The target is proteasome assembly chaperone 3 from Nitrososphaeria, or possibly one domain of it: MLIEKEFTVASRSFRLRLLKYANGCVLSLSEGSEDRLAGLHLTLKQEKNLTSTTIIPDRYGEVLLEILGQILANHISGILITTLYLRSTLSSEEVSQILNNLNSILSGPTKS

The starting binder is a nanobody, numbered sequentially along its chain: QVQLVESGGGLVQAGGSLRLSCAASGYTDSILYVGWYRQAPGKERELVAGILYGGGGKYYADSVKGRFTISRDNAKNTVYLQMNSLKPEDTAVYYCAALVQGGGFKMYWGQGTQVTVSS

Backbone model:
């Protein structure tokens, strides 16, 4: 199941895509009109156990990559893949709004 | 509601050390991340170091790697920034900020503490 959300914070546009699987998900965050991959992070959530690692670091979204994985693990178990592409560093307001938009697609019509 | 109070700033000579503290109070159980930011006059606020509560990950800006260390004391709800080998360019107001998940995600900011490094 694929859930998409586009939104703008100030003058920057973002797209979230969440592809759900029976045993996990793939979340992507991409800035601008073109979908791109840059940072890549893996989170493994099995019951009580949480393990994560950054596979491809991203100089603009290093902290956000890990935060996205932790938020996903609160809603989805299994293999959680996160990737992102950002054009520049994020302000605190931009981080907050990105996370609020993610939360809306995780908590939308179904509660986990 | 999270309140953050910074302390530990001051005047120090180049090469010296300071330890900043960020004491959190209020609804602290939902803190996901605390970061230290700094702002020099006429410049934009920049992230200096950050710590994630859930995974233990730490981030440092390139300009402070090897000199600054972020740490957390859960019992005291306090995040520290140990600043060693200080340089005049580290002079700034230092702020802590906490990312909190309540009804939504929000960043809370402290009042700031001045760090001045003299040559």
């Amino acid at each position: 199941m694929l859930i998409e959300k586009e939104f703008t914070v100030a003058s920057r546009s973002f797209r979230l895509r969440l592809l759900k699987y029976a045993n996990g998900c793939v979340l992507s965050l991409s800035e601008g009109s073109e979908d791109r991959l840059a940072g890549l992070h893996l989170t493994l959530k099995q019951e009580k156990n949480l393990t994560s690692t950054t596979i491809i670091p991203d100089r603009y979204g290093e902290v956000l990559l890990e935060i996205l994985g932790q938020i996903l693990a609160n809603h989805i178990s299994g293999i959680l893949i996160t990737t992102l592409y950002l054009r520049s560093t994020l302000s605190s307001e931009e981080v907050s709004q990105i996370l609020n938009n993610l939360n809306s697609i995780l908590s939308g019509p179904t509660k986990s | 509601q999270v309140q953050l109070v910074e302390s530990g700033g001051g005047l120090v000579q180049a090469g010296g050390s300071l330890r900043l503290s960020c004491a959190a109070s209020g609804y602290t159980d939902s803190i996901l991340y605390v970061g230290w930011y700094r702002q020099a006059p006429g410049k934009e606020r920049e992230l200096v170091a950050g710590i994630l509560y859930g995974g233990g990950g730490k981030y440092y800006a390139d300009s402070v790697k090897g000199r600054f260390t972020i740490s957390r004391d859960n019992a005291k709800n306090t995040v520290y920034l140990q600043m060693n080998s200080l340089k005049p360019e580290d002079t700034a107001v230092y702020y802590c900020a906490a990312l909190v998940q309540g009804g939504g995600f929000k960043m809370y900011w402290g009042q700031g503490t001045q760090v001045t490094v003299s040559s």

The site is mostly helical, spanning target residues E62 to N74 and S92 to N103, with strand residues such as S52 alongside. All structures and binding outcomes here are computed predictions, not measurements. Every substitution is in the binder and is made on the running best, initially the starting design.

Q: Is the G55→T, G57→R mutant predicted to outperform the starting design at binding?

A: Yes, by far, and it becomes the running best. Neither CDR2 glycine had a steady contact. Now T55 and binder Y59 hydrogen-bond to target E66, while R57 forms a salt bridge with it and hydrogen-bonds to target S52. Giving this acid polar partners probably helps, though neither substitution is tested alone.

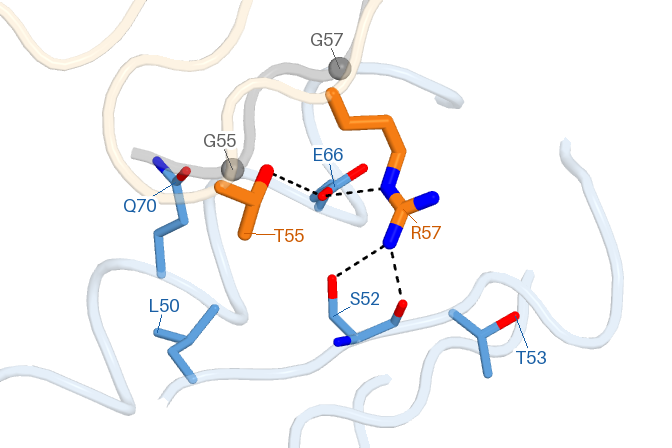
G55→T and G57→R near target S52 and E66, with old side chains gray, new ones orange and target residues blue. These views use one predicted model apiece and draw its polar contacts as dashes; the description keeps to bonds found in a majority of the models.

Q: Quick check on L52→S, F105→Q, M107→L: predicted gain, loss, or wash?

A: A large loss, with no reliable pose. Binder L52 in CDR2 lay against target E66 and I67. In CDR3, F105 covered target I71, L99, N100 and N103, and M107 met S92. Trading hydrophobic side chains for polar ones may be the cost.

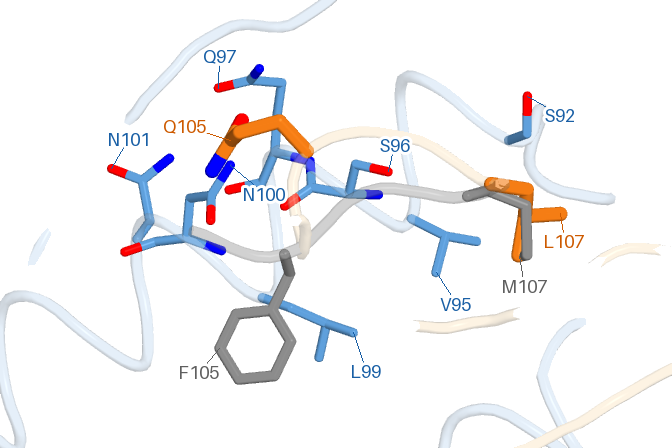
F105→Q and M107→L, laid onto the earlier pose, near target S92, L99 and N100.

Q: Is the Y59→F, F105→I mutant expected to bind less or more avidly than the running best?

A: Less avidly. Without its hydroxyl, CDR2 residue 59 cannot hydrogen-bond to target E66, and I105 keeps the hydrophobic contacts but loses target N100. Binder T55 and R57 also lose hydrogen bonds, and Q101's new contacts with target I71 and N74 apparently do not compensate.

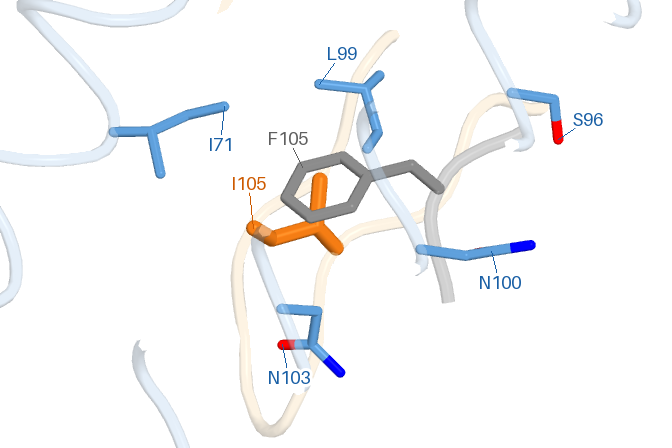
F105→I near target I71, L99 and N103.

Q: Which way does predicted binding move with Y33→V?

A: Sharply downward. The CDR1 tyrosine rested on target V63 and I67, which valine only grazes, and binder L52, M107 and W109 lose contacts too. This hydrophobic patch seems to need a larger side chain.

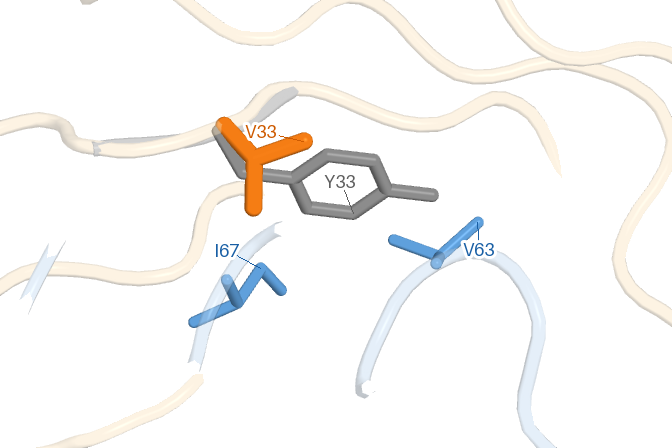
Y33→V near target V63 and I67.

Q: Does the L32→I, F105→H, M107→L mutant outperform the running best in predicted binding?

A: No, it falls far short and has no dependable pose. Binder L32 in CDR1 only brushed target Q70, so the CDR3 substitutions are likelier causes. Histidine keeps a ring at 105 but is more polar, which may not suit target I71 and L99.

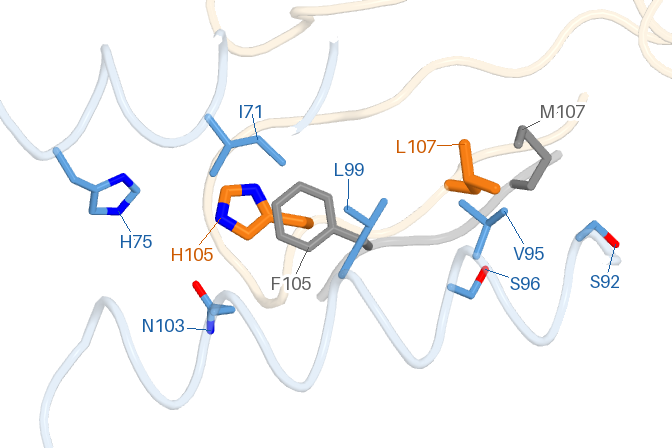
F105→H and M107→L near target I71, S92 and L99.

Q: Is M107→F a predicted gain, loss, or wash?

A: A gain, and it is carried forward. Methionine contacted target S92 and hydrogen-bonded through the backbone to S96. Phenylalanine gives up that bond but reaches V95 as well as S92, so its broad ring probably covers this helix better.

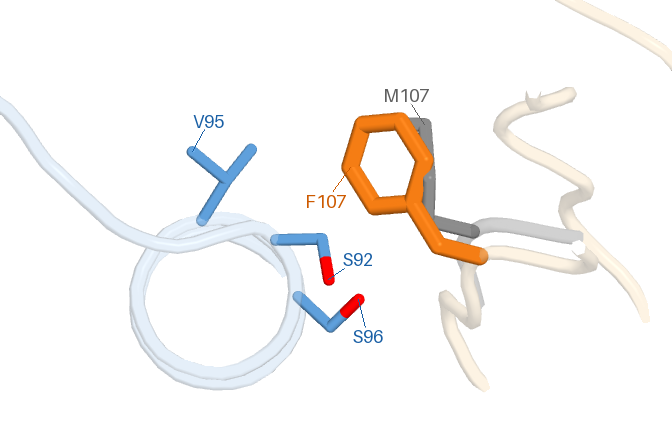
M107→F near target S92, V95 and S96.

Q: Should the F105→E, F107→W mutant bind less or more avidly, going by the prediction?

A: Far less avidly, and its placement is uncertain. Glutamate would bring a charge to hydrophobic target I71 and L99, while tryptophan may be too bulky beside S92 and V95. Either could be responsible.

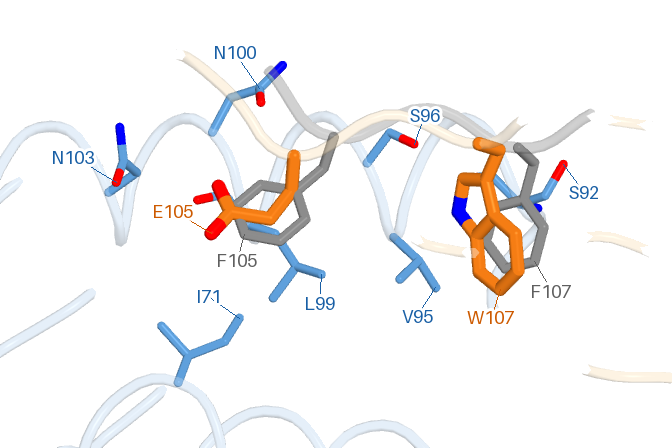
F105→E and F107→W near target I71, V95 and L99.

Q: Where does predicted binding go with Q101→S, G104→T?

A: It stays about flat, so neither is kept. In CDR3, residue 101 loses a faint touch on target N103, and T104 skims N100 as glycine did. Little changes at the interface.

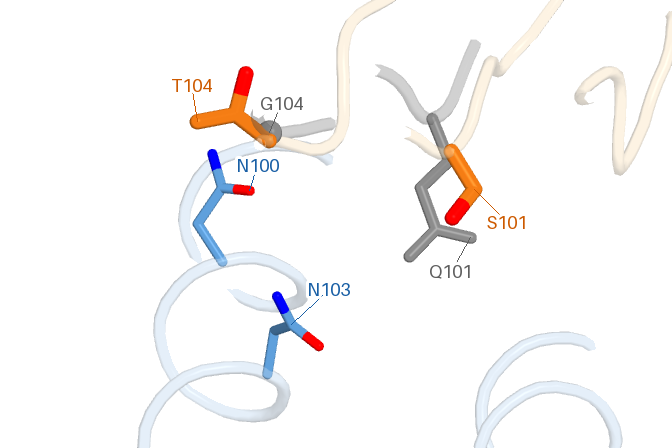
Q101→S and G104→T near target N100 and N103.

Q: Is the L52→K, F105→Q mutant expected to outperform the running best?

A: No, it underperforms badly, without a credible pose. Lysine might have paired with target E66, but it replaces leucine's packing on I67, and glutamine again removes the ring from target I71 and L99. Their effects cannot be separated.

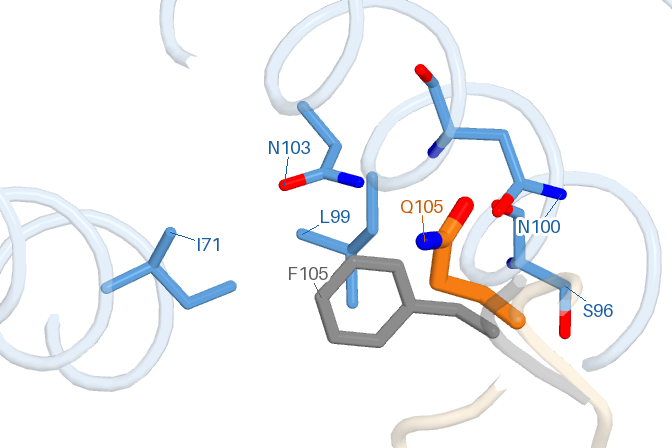
F105→Q, laid onto the earlier pose, near target I71, L99 and N100.

Q: Quick check on binder L99→V: predicted gain, loss, or wash?

A: A large loss. This CDR3 leucine sat against target I67 and the target's own L99. Valine hardly reaches the latter, and binder T55 loses its bond to target E66. One carbon less probably leaves a gap in the packing.

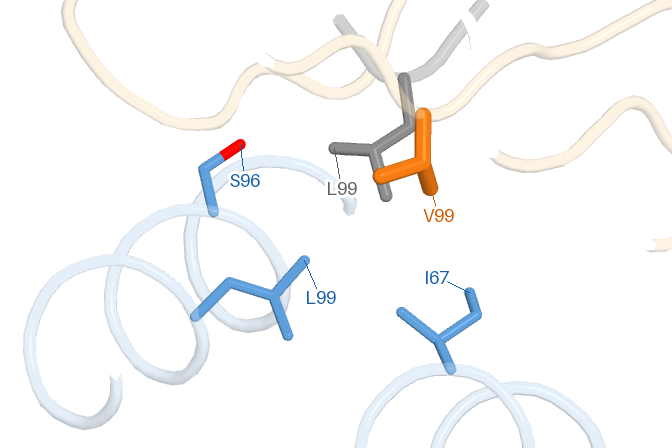
Binder L99→V near target I67 and L99.

Q: Is the L52→H, F105→L mutant predicted to bind less or more avidly?

A: Much less avidly, with no trustworthy pose. Histidine alters the packing on target E66 and I67, and leucine replaces the ring on I71 and L99. Hydrophobicity alone may not suffice at 105, although H52 could share the blame.

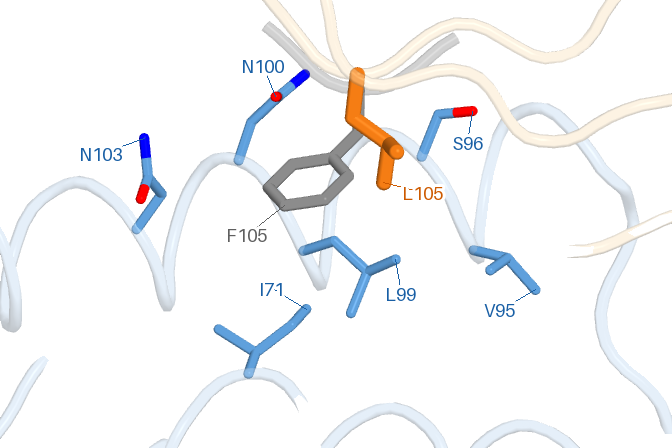
F105→L, laid onto the earlier pose, near target I71, L99 and N103.

Q: Which direction does modelled binding move with L52→N, R57→Y?

A: Hardly at all, and the running best stands. N52 trades packing for a hydrogen bond to the backbone of target E66. Y57 gives up the salt bridge but lies against E62 and E66, hydrogen-bonding to E62. New contacts may offset old ones, and position 52 can evidently be polar in this pairing.

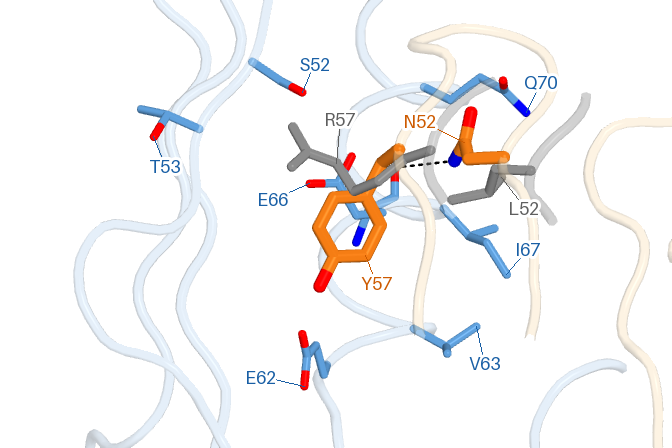
L52→N and R57→Y near target E62, E66 and I67.

Q: Does the L32→W, K58→A mutant outperform the running best in the prediction?

A: Yes, and both substitutions stay. Binder L32 had no steady contact, whereas tryptophan reaches target Q70 and I71, even as binder L99 and F105 shed some packing. CDR2 residue 58 has no steady contact either way, so the large ring is the likelier contributor.

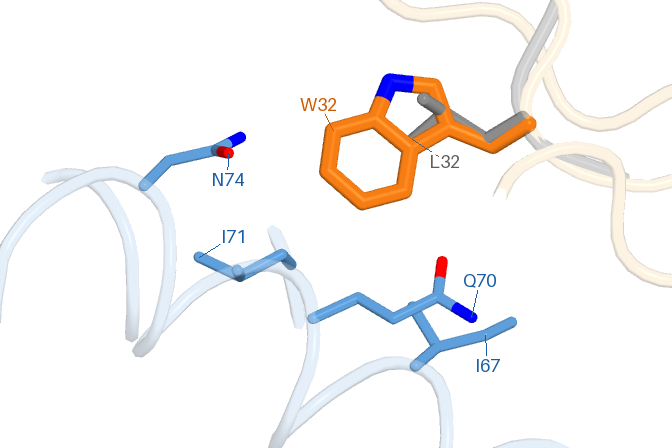
L32→W near target Q70 and I71.

Q: For T55→V, L99→I, is the prediction a gain, loss, or wash?

A: A loss. Valine resembles threonine in shape but lacks its hydroxyl, swapping the hydrogen bond to target E66 for packing on L50. Binder I99 still meets target L99. The missing bond may matter, as may isoleucine's different branching.

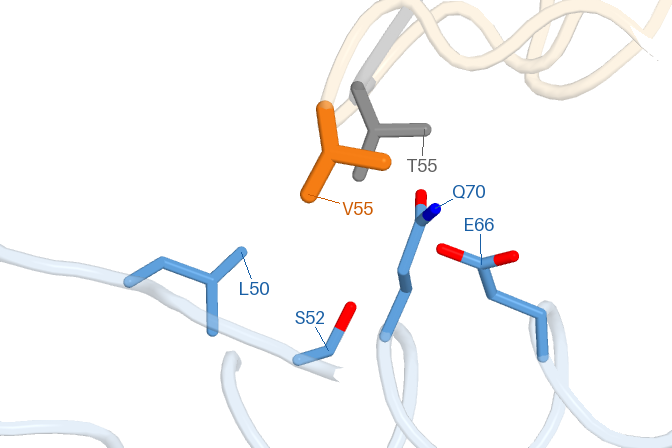
T55→V near target L50 and E66.

Q: Would the T55→N, F107→L mutant be expected to bind less or more avidly?

A: Far less avidly. N55 keeps a hydrogen bond to target E66, but L107 retains only S92 and loses V95. That points tentatively to the missing ring, though with contacts gained elsewhere, the size of the drop is not fully explained.

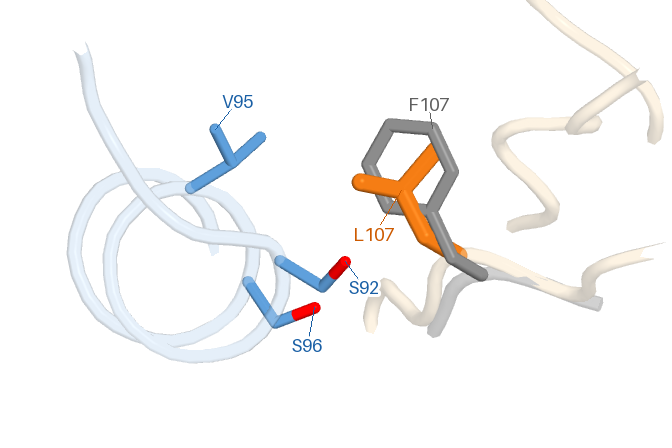
F107→L near target S92 and V95.

Q: Which way does computed binding move with Y59→F, G104→I, F107→I?

A: Steeply downward. F59 cannot hydrogen-bond to target E66, and binder R57 loses its bonds to target S52, as in the earlier F59 mutant. I104 merely brushes target N100, and I107 still meets S92 and V95. The weakened polar network is a plausible cause, as is losing the ring at 107.

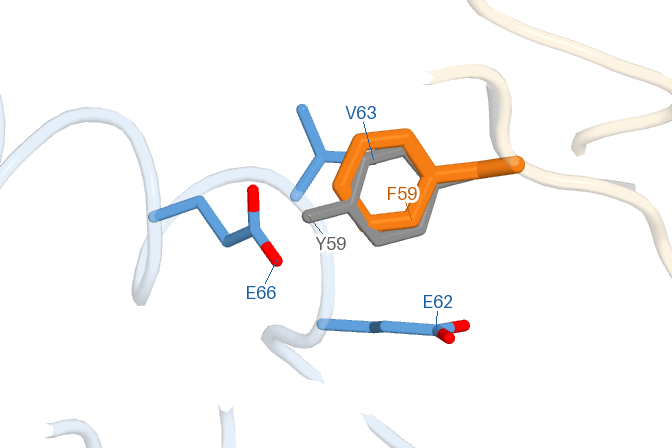
Y59→F near target E62, V63 and E66.

Q: Is the Y33→F, L52→I, G104→R mutant predicted to outperform the running best?

A: Yes, and all three are carried forward. F33 covers target V63 and I67, where tyrosine had come to touch only V63, and I52 shifts from I67 to V63 while keeping E66. Glycine scarcely met target N100, but R104 lies against it and hydrogen-bonds to Q97. Any of these could contribute.

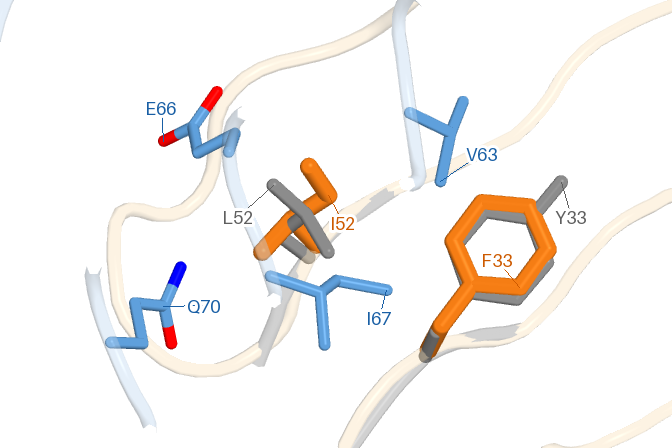
Y33→F and L52→I near target V63, E66 and I67.

Q: Quick check on G54→N, L99→Y: predicted gain, loss, or wash?

A: A large loss, with no convincing pose. Tyrosine may be too big for leucine's place against target L99. G54 only grazed target Q70, but replacing a glycine could also strain CDR2.

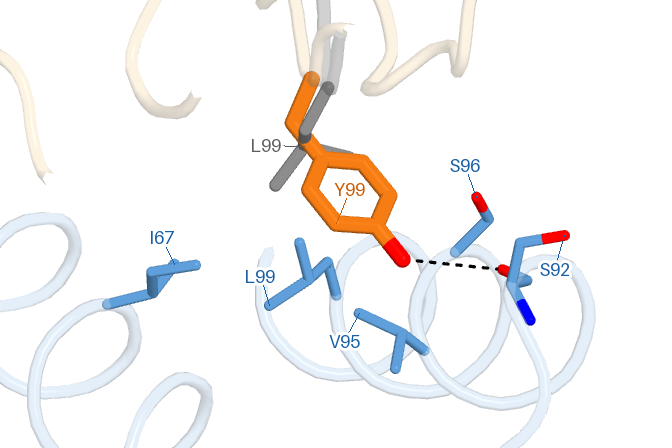
Binder L99→Y near target I67, V95 and L99.

The best design overall carries L32→W, Y33→F, L52→I, G55→T, G57→R, K58→A, G104→R and M107→F. It has a confidently modelled interface and is predicted to bind far better than the start: QVQLVESGGGLVQAGGSLRLSCAASGYTDSIWFVGWYRQAPGKERELVAGIIYGTGRAYYADSVKGRFTISRDNAKNTVYLQMNSLKPEDTAVYYCAALVQGGRFKFYWGQGTQVTVSS

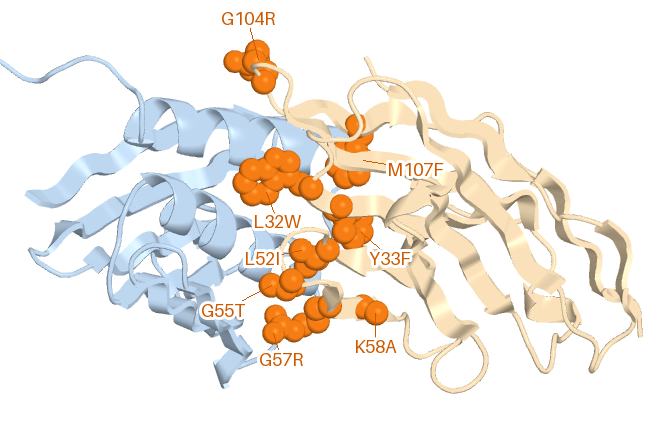
The final complex, with the target pale blue, the binder pale orange and side chains that differ from the start as orange spheres.

The predictions favor a binder that covers this target's hydrophobic helix faces with rings: W32 on target Q70 and I71, F33 on V63 and I67, F105 on I71 and L99, and F107 on S92 and V95. Binder position 99 does best as leucine, against target L99, and framework W109 adds packing on S92.

Around target E66, the predictions favor polar partners, with hydrogen bonds from binder T55 and Y59 and a salt bridge from R57, although tyrosine at 57 holds level when paired with N52. Binder I52 packs next to this network, and R104 reaches target Q97 and N100.

The predictions disfavor shrinking binder position 33 or 99 to valine. They also go against every mutant that replaces F105 or F107, or leaves 55 or 59 unable to hydrogen-bond, though those substitutions are only ever tested alongside others.